Q: The target is profilin from Caenogastropoda: MLELMTWSEIVDNLRTEGNLSMAAIFDLDGEKMAATQGITISKSEVQSLLNSLQIPCTNIYSLYIGGSTVKCMRLDDRTLIGRAPNEVFVAHRSNDVLICAYTPIGNDSSCLGSVKTFALKLNMQAIPGAVATPSLI
The starting minibinder is: NSEVEELMRFLEANKKFGTIYIFMRRKGSSISLLFKVDLSKVKSEEEIRKIAEEMLKMFEEKLKENQ

The predicted pose of the binder on its target:
């Protein structure tokens, strides 16, 4: 079956299926593709997240994300988990996007599993440029 | 032809996930479509080809609407 969707519908599916408080998807330049209500993560904050994933650090460190300090730990070169004041924060980088999610304290591994599984299902496919769209050049 | 074959290879490589989401765009264009593709019951190359052809057809129709 083939169905058209919006990025907002995709993010809502992630939130619901993962039983998450909030979720967002950003491209790798830091632009928001979609987010559920309440997410205030800025482009520069996404870039900080992506940069922190590239640094091989085993320590807990702090990032300012979405208006609060998040105490973070890098789990691997693509995955960060953190503690916001009242929630767990997860960020996971696929080949194409950064997925961010918040979940209640105690749901850490379930959230991480849901985010990683969703990232495997979400792909970008570029089709070669066509002469049929000259007005955009 | 080559666009259909490339998309078919992508769909076949991702069939193991059952349901996938594909963000399709034309290189150098802001026009895009986002598909939910259920591959869980697909059994043949011909079924994959029909899905790929339909995706490209819908995408080309989207491009025309934005001319």
């Amino acid at each position: 079956m083939l169905e058209l969707m919006t990025w907002s519908e995709i993010v809502d599916n992630l939130r619901t299926e993962g039983n998450l408080s909030m979720a967002a998807i950003f491209d790798l330049d830091g632009e928001k593709m979609a987010a559920t209500q309440g997410i205030t993560i800025s482009k520069s904050e996404v870039q900080s997240l992506l940069n922190s994933l590239q640094i091989p650090c085993t320590n807990i460190y702090s990032l300012y994300i979405g208006g609060s300090t998040v105490k973070c730990m890098r789990l691997d070169d693509r995955t960060l988990i953190g503690r916001a004041p009242n929630e767990v924060f997860v960020a996971h980088r696929s080949n194409d996007v950064l997925i961010c999610a918040y979940t209640p304290i105690g749901n850490d591994s379930s959230c991480l599993g849901s985010v990683k599984t969703f990232a495997l299902k979400l792909n970008m496919q570029a089709i070669p440029g066509a002469v049929a769209t000259p007005s955009l050049i | 032809n080559s666009e259909v074959e490339e998309l078919m290879r992508f769909l076949e490589a991702n069939k193991k996930f059952g349901t996938i989401y594909i963000f399709m765009r034309r290189k150098g264009s802001s026009i895009s479509l986002l598909f939910k593709v259920d591959l869980s019951k697909v059994k043949s190359e011909e079924e994959i080809r029909k899905i790929a052809e339909e995706m490209l057809k819908m995408f080309e129709e989207k491009l025309k609407e934005n001319q």

A: All structures and effects on binding here are computed, not measured.

Q: The first step is K27->T + L34->I. Binder loop residue K27 grazes target I127 and G129, while L34, on strand 2, lies against target M5, T6, W7 and I10. What happens?

A: The modelled interaction is essentially unchanged, so the starting design remains the current lead. I34 keeps the same contacts, and T27 hydrogen-bonds to the backbone of target A132 without evident benefit.

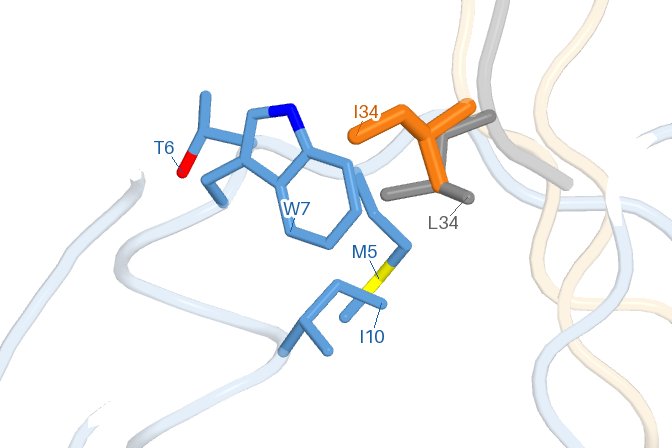
L34->I beside target M5, T6, W7 and I10, with the old side chain gray, the new one orange and target residues blue. These views use one predicted model apiece and draw its polar contacts as dashes; only those that persist from model to model count as bonds in the text.

Q: What about F17->L + F59->L? F17, on binder helix 1, touches target L120; F59, on helix 2, has no consistent target contact.

A: The predicted interaction gets stronger, making this the current lead. L17 still meets target L120 and L59 has no steady partner, so the contacts don't explain the gain.

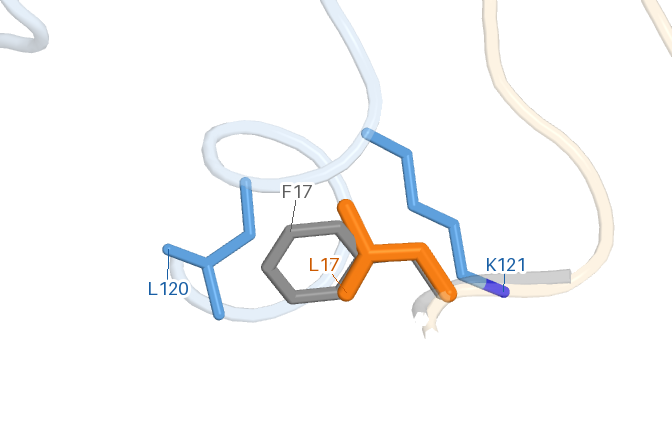
F17->L near target L120 and K121.

Q: D38, on binder strand 2, rests against target M1 and pairs with its backbone. What does D38->F do?

A: It makes the modelled interaction much weaker and is dropped. The binder sits differently, with F38 against target T133. A large aromatic group may suit this spot poorly.

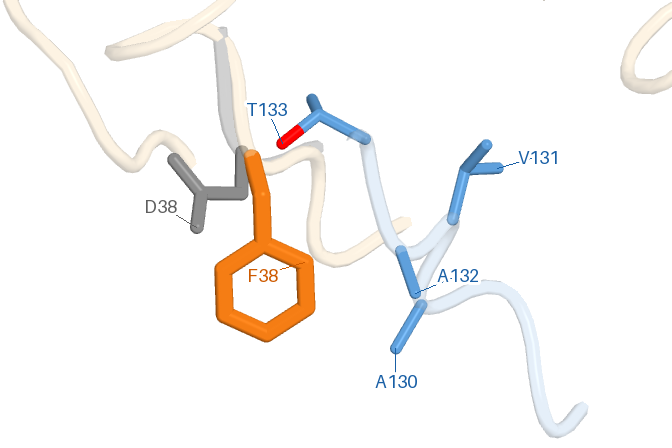
D38->F near target A130 to T133, with the old binder laid onto the new pose.

Q: And F23->D + L56->M? F23, on binder strand 1, contacts target W7 and M124; L56, on helix 2, touches target I127.

A: Predicted binding weakens, so the current lead stays. In a different pose, D23 pairs with the backbone of target M5 and M56 meets target L2. A charge probably suits F23's hydrophobic site badly, though neither mutation is isolated.

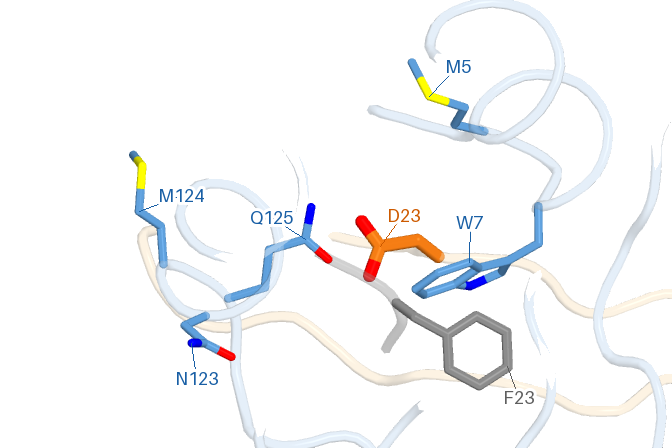
F23->D with target M5, W7 and N123 to Q125.

Q: How does E3->Y + R26->M fare? Binder E3, on helix 1, touches target I127; R26, on strand 1, brushes target I127 and A130.

A: The computed interaction is far weaker, and both are discarded. The binder is repositioned, with both new residues near target M1 and L2. Either mutation could be responsible.

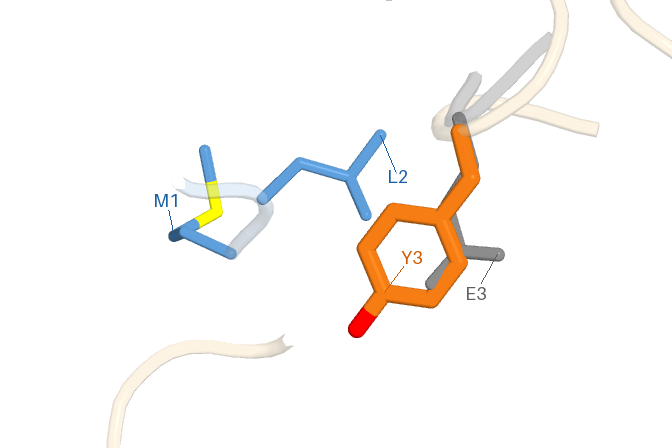
E3->Y near target M1 and L2, with the old binder superimposed on the new pose.

Q: Take I20->F + L34->F + I51->L. Binder I20, on strand 1, contacts target K121, L34 covers the patch around target W7, and I51, on helix 2, grazes target L2.

A: Modelled binding gets much weaker, so none is kept. No reliable pose emerges. Bulkier rings might crowd the strands, but the three effects can't be separated.

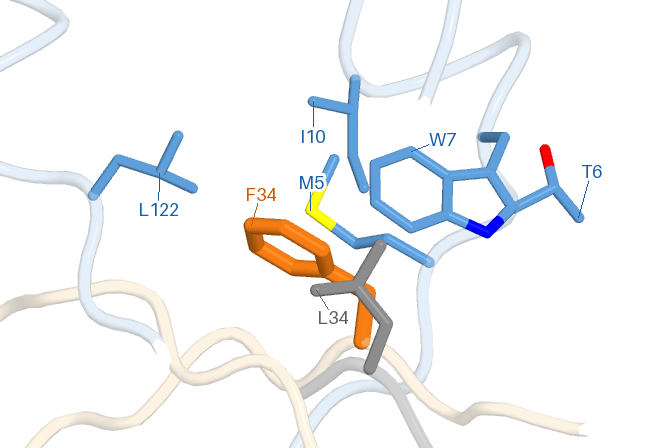
L34->F with target M5, T6, W7, I10 and L122.

Q: F10, on binder helix 1, leans on target N123 and Q125. What comes of F10->L?

A: A stronger predicted interaction, and L10 joins the current lead. It touches the same two residues, so the smaller side chain may simply fit them better.

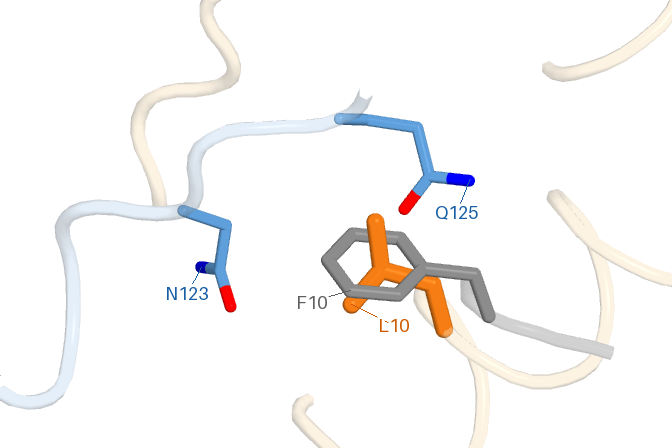
F10->L beside target N123 and Q125.

Q: What about I22->V + I31->V + K36->N? Binder I22, on strand 1, skims target N123 and Q125, and loop residue I31 has no steady target contact. K36, on strand 2, pairs with the backbone of target E3 and touches target M5.

A: The modelled interaction strengthens, and all three carry forward. Their contacts are unchanged, but binder Y21 gains a backbone hydrogen bond to target N123. The strands may settle better, though no single mutation can be credited.

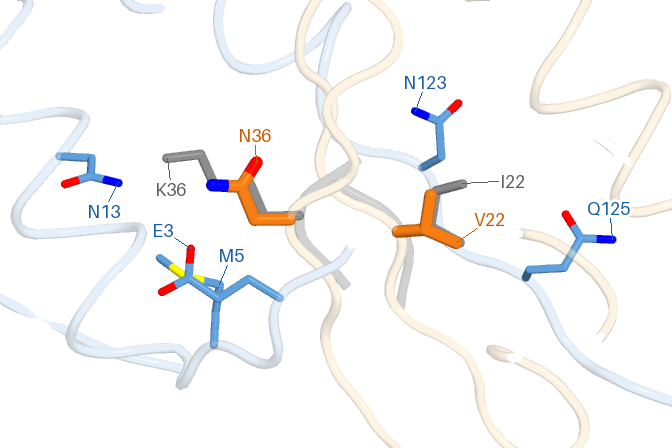
K36->N + I22->V with target E3, M5, N13, N123 and Q125.

Q: L33, on binder strand 2, sits against target L4. How does L33->F do?

A: Predicted binding gets weaker, so leucine stays. F33 still meets target L4, and binder E6 gains a hydrogen bond to target Q125, leaving the loss unexplained by contacts.

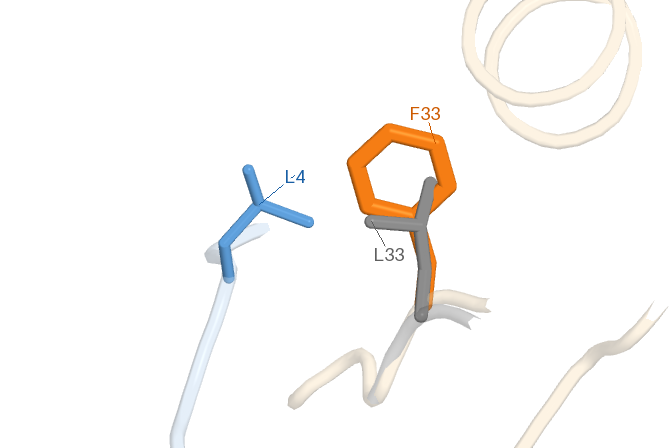
L33->F beside target L4.

Q: And L10->F, restoring the binder's ring next to target N123 and Q125?

A: The computed interaction becomes far weaker, and L10 is retained. F10 touches the same pair, but binder Y21 loses its added bond to target N123, while binder L17 and K27 lose target K121 and P128, respectively. The ring probably nudges the wider interface out of place.

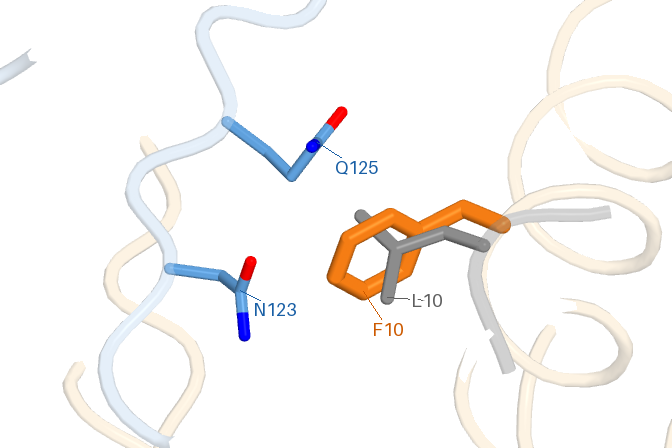
L10->F beside target N123 and Q125.

Q: T19->Q + Y21->F + M24->S all fall on binder strand 1. T19 grazes target K121 and M24 contacts target I127. Y21 nestles against target I10, F118 and L122 and hydrogen-bonds to target N13. The result?

A: A much weaker modelled interaction, so the current lead stands. There is no dependable pose. Losing the tyrosine hydroxyl or the methionine's packing could each contribute.

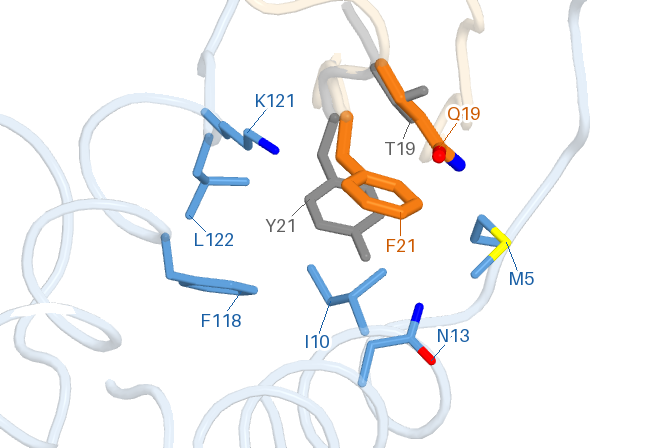
Y21->F + T19->Q laid onto the earlier pose, near target I10, N13, F118, K121 and L122.

Q: Consider F23->N + K27->P + N36->R. Binder F23 lies against target W7 and M124, while K27 and N36 pair with the backbones of target I127 and E3, respectively.

A: The predicted interaction weakens, and the set is dropped. In a new pose, N23 hydrogen-bonds to target M5 and W7, P27 touches target M1 and E3, and R36 pairs with target A132. Both the lost ring and proline's lack of a backbone NH might matter.

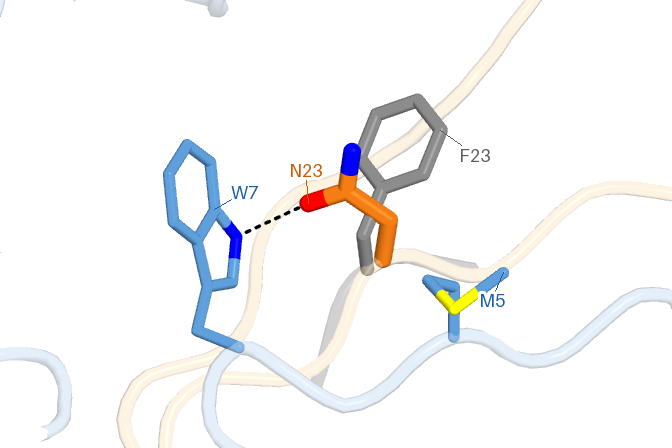
F23->N near target M5 and W7, with the old binder laid onto the new pose.

Q: What of Y21->R + D38->S? Binder Y21 occupies the patch of target I10, F118 and L122, and D38 pairs with target M1.

A: Modelled binding weakens sharply, so neither is adopted. The binder can't be placed with confidence. Arginine plausibly suits that hydrophobic patch poorly, though D38->S may share the blame.

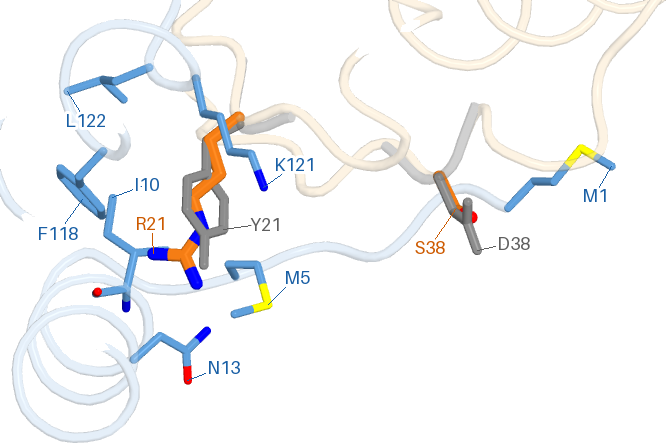
Y21->R + D38->S overlaid on the earlier pose, with target M1, I10, N13, F118 and L122.

Q: And I20->A + R25->E? Binder I20 now only brushes target K121 and N123; R25, on strand 1, pairs with the backbones of target Q125 and I127.

A: The computed interaction is much weaker, leaving the current lead in place. The pose is uncertain. Alanine may support the strand less well, or the charge reversal may be unfavorable.

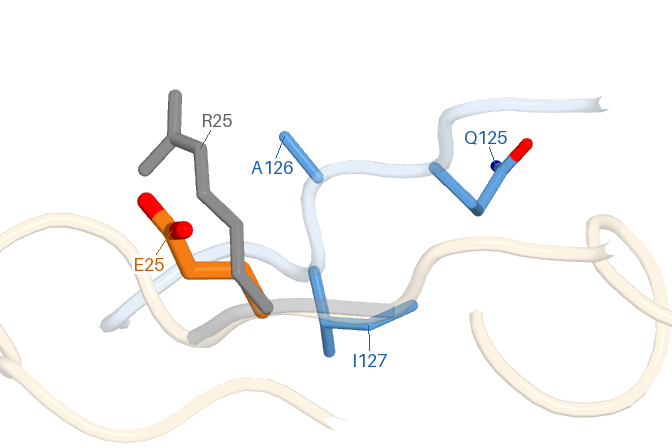
R25->E placed on the earlier pose, beside target Q125, A126 and I127.

Q: Binder M24 touches target I127, and I51 skims target L2. What follows from M24->G + I51->P?

A: Far weaker predicted binding, and both are rejected. G24 only grazes target I127, while P51 still skims target L2. Binder E3 loses its contact with target I127, and binder Y21 and K27 each lose a backbone hydrogen bond. Glycine may loosen the strand, and proline may distort the helix.

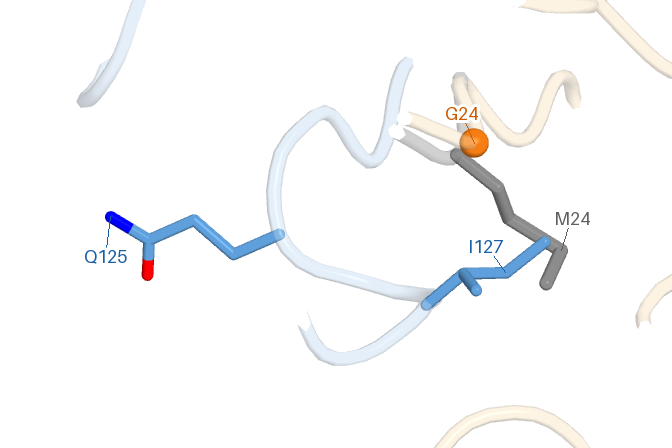
M24->G beside target Q125 and I127.

Q: What does I20->D do alone, given that binder residue's light contact with target K121 and N123?

A: It greatly weakens the modelled interaction, so I20 stays. No trustworthy pose appears. Since the variants carrying phenylalanine or alanine here also lacked one, isoleucine may be supporting the binder's own fold.

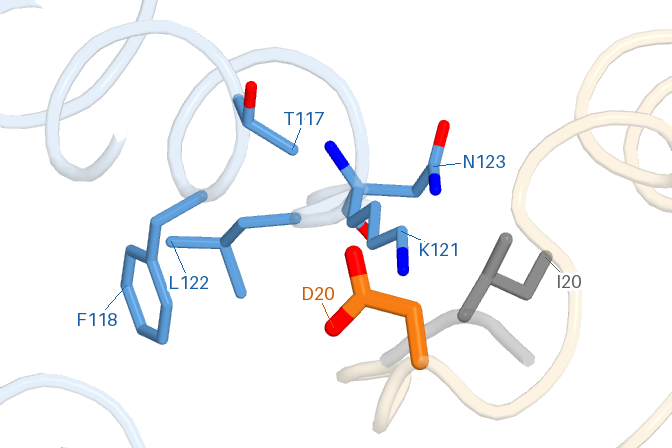
I20->D laid onto the earlier pose, near target T117, F118 and K121 to N123.

Q: How about F23->K + L56->M + K57->R? Binder F23 contacts target W7 and M124, L56 touches target I127, and K57, on helix 2, has no steady target partner.

A: The predicted interaction gets far weaker, and none is kept. The pose shifts: K23 only brushes target E3, M5, W7 and Q125, M56 meets target L2, and R57 still lacks a partner. Lost aromatic packing would fit all three F23 replacements, though each came with other mutations.

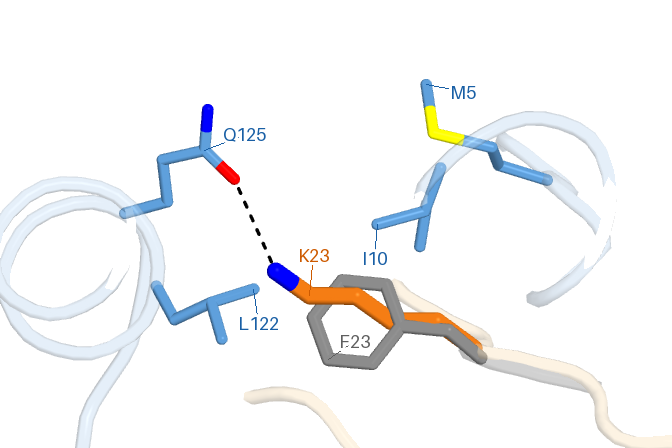
F23->K with target M5, I10, L122 and Q125, the old binder laid onto the new pose.

Q: Which design comes out best?

A: The one carrying F10->L + F17->L + I22->V + I31->V + K36->N + F59->L. Its interface is confidently predicted, and its modelled interaction is far stronger than the starting design's. Its sequence is: NSEVEELMRLLEANKKLGTIYVFMRRKGSSVSLLFNVDLSKVKSEEEIRKIAEEMLKMLEEKLKENQ

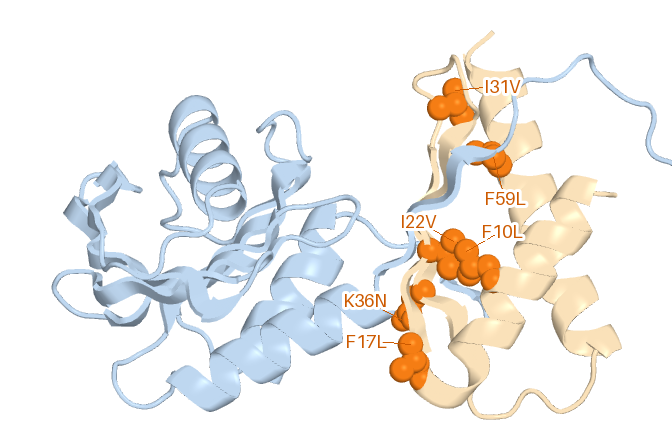
The final complex, with the target pale blue, the binder pale orange and side chains that differ from the start as orange spheres.

Q: What does this target want from a binder?

A: The predictions favor two strands paired with the target's backbone: binder Y21, F23, R25 and the adjoining K27 along target K121 to I127, and binder L34, N36 and D38 along target M1 to M5.

They favor keeping tyrosine at binder position 21, for target I10, F118, L122 and N13, and phenylalanine at 23, for target W7 and M124. Around these, the binder does best with aliphatic L10, I20, L33 and L34, aspartate at 38, and hydrophobic M24 and L56 against target I127.

They disfavor phenylalanine at binder positions 10, 33 and 38, and aspartate at 20. Less certainly, because the mutations came in groups, they also argue against polar or charged residues at 23, arginine at 21, and glycine or proline within the strands and helices.